Minibinder mutations against the CheW-like domain of CheA

The CheW-like domain of chemotaxis protein CheA from Listeria innocua serovar 6a presents a site where aromatic and aliphatic side chains lie among charged groups and exposed backbone. The chemical problem is to cover the nonpolar surface without stripping polar groups of water and leaving them unpaired. All structures and outcomes here are computed rather than measured, with each mutation judged by scoring the interface of a predicted complex.

Target sequence: IIQSMLVATSERRYAVPLANVAEAITINPADIQHVHGKDLINYRETIIEVLDLGECFHETPLTDTDELLLLVVKNAKRTFGLIIKDIIGQREIVLKTLGGFFSESQIAFSGATILGDGRVVLILNLETF

Starting binder sequence: PLRDFRLEERDGRYRLVDSRGRSIPLSREDVEELRRFARENGLSRDDYQHILAAIGVFALRKQ

The binder meets the target mainly through two helices. Each design mutates the incumbent, the best design so far.

Design 1. F58N, in helix 2, ranks about level with the start, which remains the incumbent. Binder Phe58 lies against target Phe57, Ile107, Ala108 and Phe129, while the asparagine variant cannot be placed reliably. A small amide seems a poor match for this nonpolar patch, so the contacts do not explain the tie.

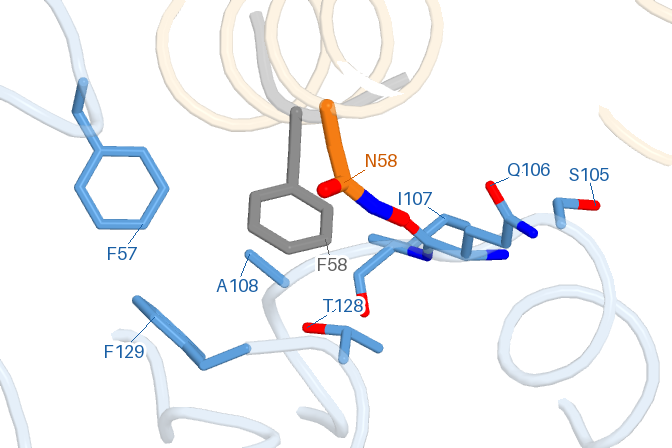
F58N beside target Phe57, Ile107, Ala108 and Phe129, with the old side chain gray, the new one orange and target residues blue. Here and below, any dashes link polar atoms that lie close in one sampled model; the discussion ignores those that don't recur across predictions.

Design 2. D47W+R61K, both in helix 2, ranks lower and is dropped. In the incumbent, Asp47 touches target Val120 and Arg61 grazes target Cys56. The mutant has no dependable pose. A bulky indole may crowd the strand around Val120, but the two mutations are not separated.

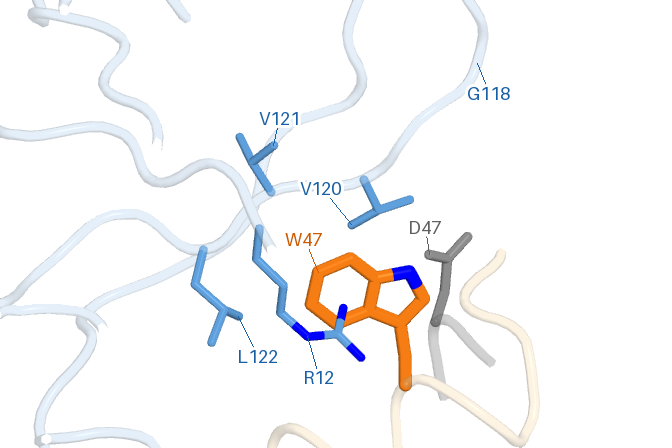
D47W with target Arg12, Gly118, Val120 and Leu122.

Design 3. D30Q+H50Y is superior by the score and becomes the incumbent. In helix 1, Gln30 keeps the aspartate's contact with target Phe102 and adds Phe101, plausibly because a neutral, longer side chain suits aromatic neighbors. In helix 2, Tyr50 still lies against target Arg12 and Leu122, but hydrogen-bonds to Tyr14 where histidine bonded to Arg12. Binder Glu29 and Ile51 also reach target Phe101 and Phe109, respectively. Either mutation could account for the gain.

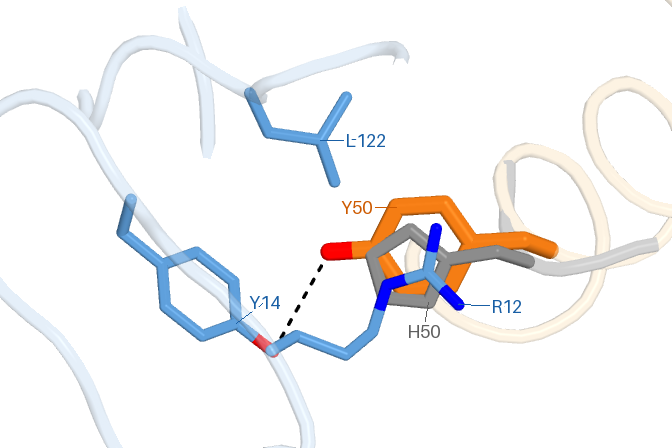
H50Y with target Arg12, Tyr14 and Leu122.

Design 4. D47S+Y50H leaves the ranking about unchanged and is not kept. Binder Ser47 gives up the salt bridge that Asp47 now makes to target Arg12, but hydrogen-bonds to the backbone of Gly118 and Val120. Binder His50 preserves the bond to target Tyr14. The new backbone bonds may offset the lost charge pair.

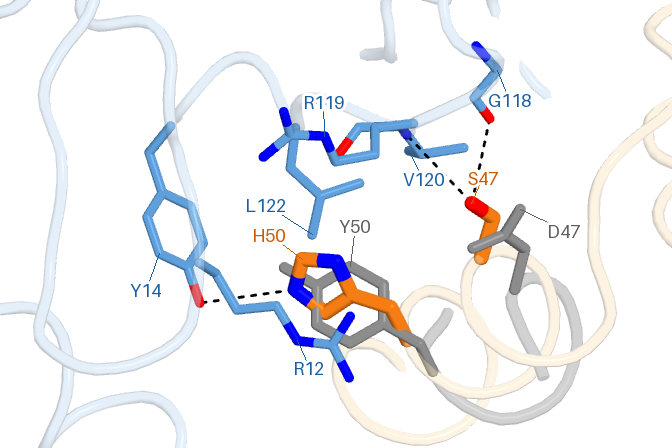
D47S+Y50H with target Arg12, Tyr14, Gly118 and Val120.

Design 5. E33Y+R61I is inferior by the score and is discarded. The incumbent's Glu33, in helix 1, lies along target Leu98, Gly99, Phe101 and Phe102, and its Arg61 touches target Cys56. A rigid ring may fit the glycine-containing loop poorly, or isoleucine may fall short of Cys56, but no trustworthy pose is available to decide.

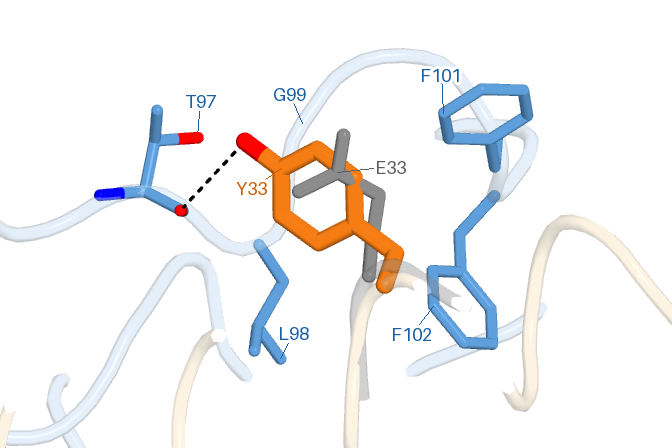
E33Y with target Leu98, Gly99, Phe101 and Phe102.

Design 6. E33L roughly ties with the incumbent, which stays. Leucine retains target Leu98 and Phe102 but loses Gly99 and Phe101, while binder Arg3 gains a salt bridge to target Glu11. The charge at binder position 33 therefore seems dispensable when an aliphatic chain takes its place.

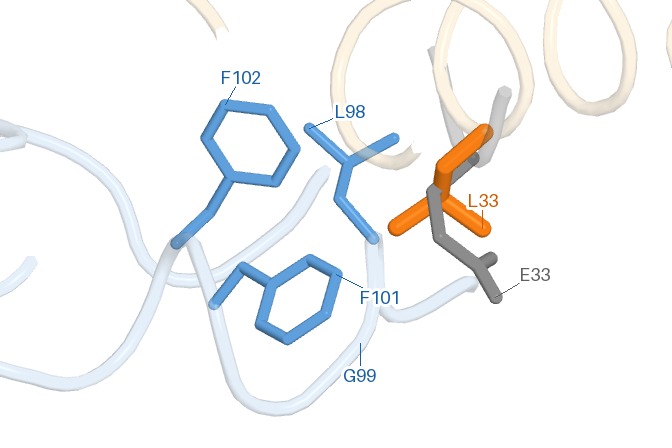
E33L with target Leu98, Gly99, Phe101 and Phe102.

Design 7. L43S+V57L ranks lower and is set aside. Binder Leu43, in the loop between the helices, only brushes target Ile114 and Val120, while binder Val57, in helix 2, rests on target Phe57 and His58. The mutant's placement is uncertain. Serine may remove useful nonpolar bulk from the loop, or leucine may be too large at position 57.

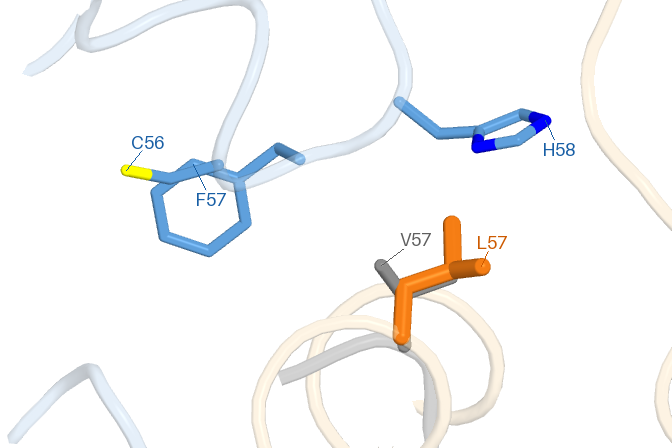
V57L with target Cys56, Phe57 and His58.

Design 8. Y50L+F58W scores on a par with the incumbent and is not adopted. Binder Leu50 touches only target Arg12, losing Leu122 and the hydrogen bond to Tyr14. Binder Trp58 keeps target Ala108, Thr128 and Phe129 and adds Phe57, Gln106 and Ile107. A loss at one position may cancel a gain at the other.

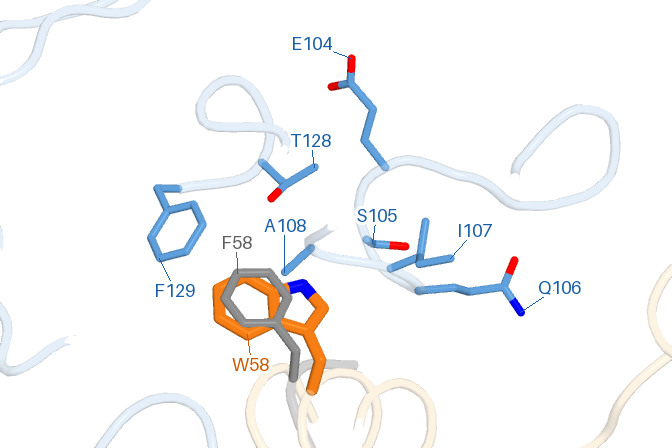
F58W with target Gln106, Ile107, Ala108, Thr128 and Phe129.

Design 9. With Q30M+D47T the rank is essentially the same, and the incumbent holds. Binder Met30 stays on target Phe102 and exchanges Phe101 for Ile107. Binder Thr47 keeps target Val120 but cannot form the salt bridge to Arg12. Nonpolar packing by methionine may make up the difference.

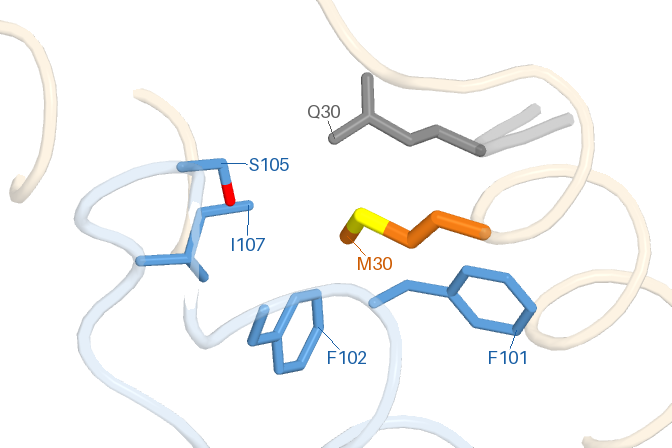
Q30M with target Phe101, Phe102 and Ile107.

Design 10. L2N, in the binder's N-terminal loop, is neutral by the score and is not retained. Leucine touches target Phe57, whereas asparagine only skims His58. Binder Pro1 picks up target Glu11, His58 and Glu59, suggesting a terminus that rearranges at little cost.

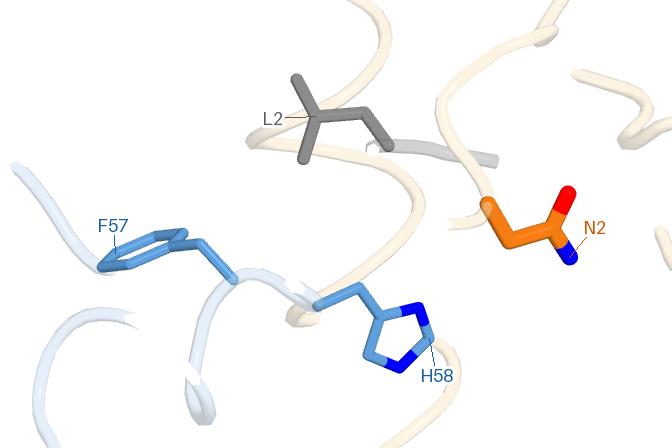
L2N with target Phe57 and His58.

Design 11. E29F+Q30I, both in helix 1, ranks alongside the incumbent without replacing it. Both positions lose target Phe101, and binder Phe29 finds no lasting partner. Binder Ile30 keeps target Phe102 and adds Glu104 and Ile107, while binder Ile24 and Pro25 reach target Gln106. The added hydrophobicity appears to shift the contacts without improving them.

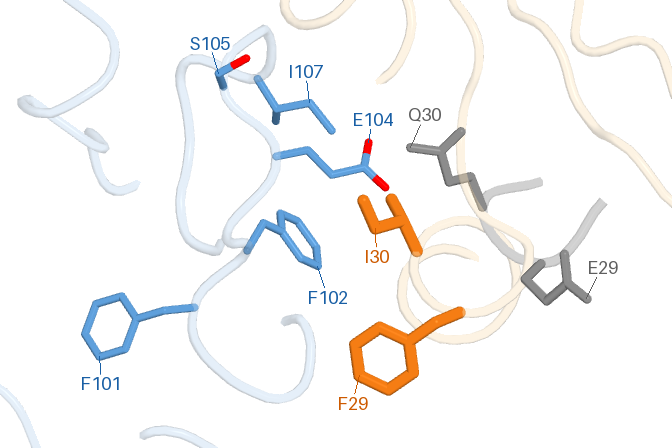
E29F+Q30I with target Phe101, Phe102, Glu104 and Ile107.

Design 12. N41D+Y50L ranks far lower and is rejected. It replaces two hydrogen-bonding binder residues: Asn41 in helix 1, paired with target Lys96, and Tyr50, paired with target Tyr14. No reliable complex emerges. Since Y50L is tolerated in design 8, aspartate may be at fault despite the nearby lysine, or Trp58 may mask the cost of Y50L in that design.

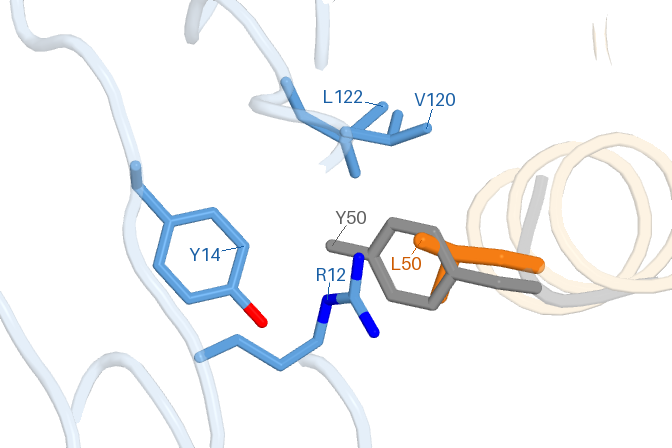
Y50L with target Arg12, Tyr14, Val120 and Leu122.

Design 13. L34M+I55L is inferior by the score, so neither mutation is kept. Binder Leu34, in helix 1, meets target Leu98, and binder Ile55, in helix 2, sits among target Phe102, Ile107 and Phe109. Both replacements remain hydrophobic, so side-chain shape probably matters, although the mutant's pose is too uncertain to show where.

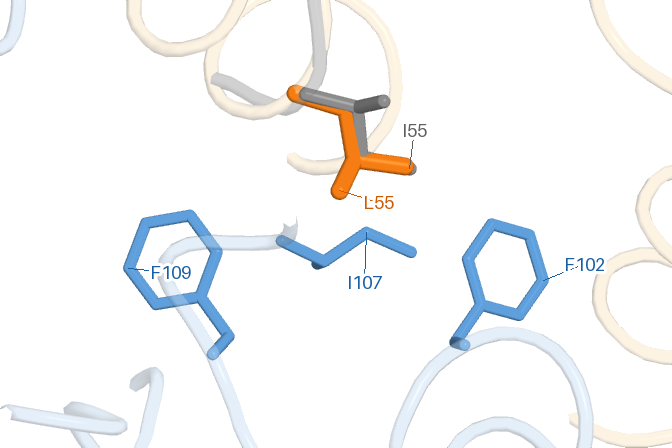
I55L with target Phe102, Ile107 and Phe109.

Design 14. R3N+F58W ranks higher and takes over as incumbent. Binder position 3, in the N-terminal loop, has no persistent target contact before or after. Binder Trp58 keeps target Ala108, Thr128 and Phe129 and adds Ile107. Broader coverage by the indole, this time with binder Tyr50 intact, is a plausible cause, but R3N may also contribute.

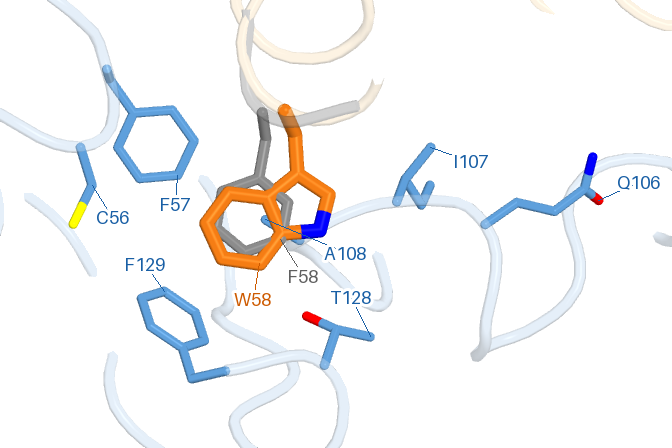
F58W with target Ile107, Ala108, Thr128 and Phe129.

Design 15. D47V ranks lower, and aspartate stays. In the incumbent, Asp47 forms salt bridges to target Arg12 and Arg119. Valine keeps only target Val120, and binder Tyr50 loses its hydrogen bond to target Tyr14. Because serine and threonine are tolerated in earlier paired mutations, the cost may reflect lost polarity as well as lost charge.

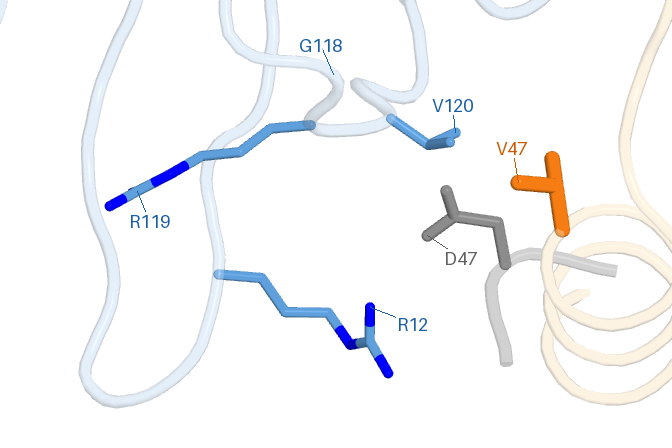
D47V with target Arg12, Arg119 and Val120.

Design 16. V57A is superior by the score and is carried forward. Alanine touches target Phe57 and His58, as valine does, while binder Phe5 gains target His58 and binder Trp58 gains target Phe57. The smaller side chain probably lets its neighbors settle closer, which also fits the lower rank of the leucine-bearing design 7.

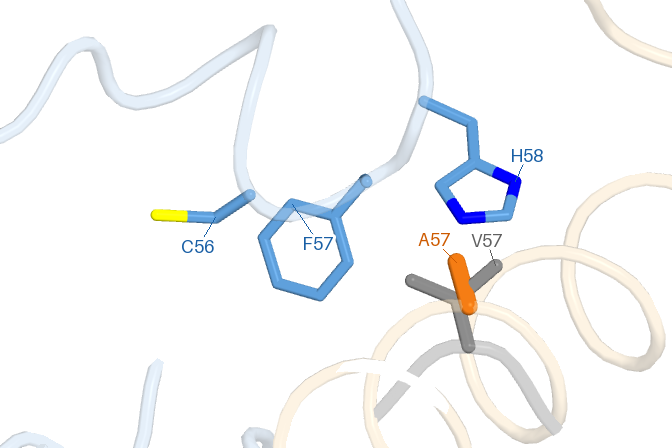
V57A with target Cys56, Phe57 and His58.

The best design overall is design 16, carrying R3N+D30Q+H50Y+V57A+F58W. It ranks far higher than the start, and its interface is predicted with moderate confidence.

Final binder sequence: PLNDFRLEERDGRYRLVDSRGRSIPLSREQVEELRRFARENGLSRDDYQYILAAIGAWALRKQ

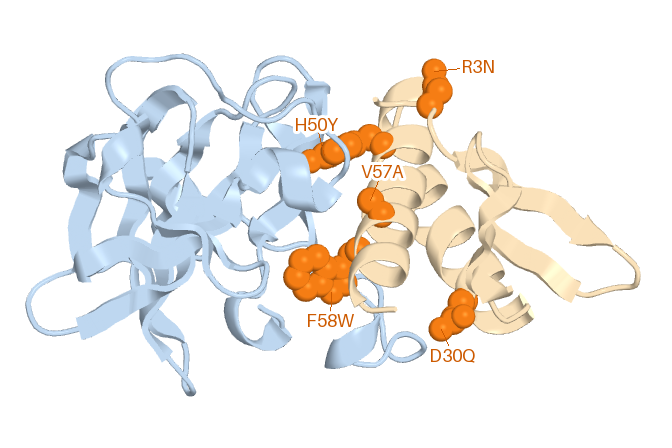
The final complex, with the target pale blue, the binder pale orange and side chains that differ from the start as orange spheres.

The predictions favor a binder with a fitted hydrophobic center and polar partners at its edge. In helix 2, they favor a large aromatic at position 58 over target Phe57, Ile107, Ala108 and Phe129, with a small alanine at binder position 57. Binder Ile55 and Leu34 together cover target Leu98, Phe102, Ile107 and Phe109. Binder Phe37 and Ala54 add further packing, though neither is varied.

At the edge, the favored binder residues are Asp47 between target Arg12 and Arg119, Asn41 beside target Lys96, and the jointly introduced Tyr50 and Gln30, the former over target Tyr14 and Leu122 and the latter against target Phe101 and Phe102. The predictions argue against valine at binder position 47. Less certainly, because these mutations come in pairs, they disfavor D47W+R61K, E33Y+R61I, L43S+V57L, L34M+I55L and especially N41D+Y50L. Simply making binder positions 29, 30 or 33 more hydrophobic brings no predicted gain.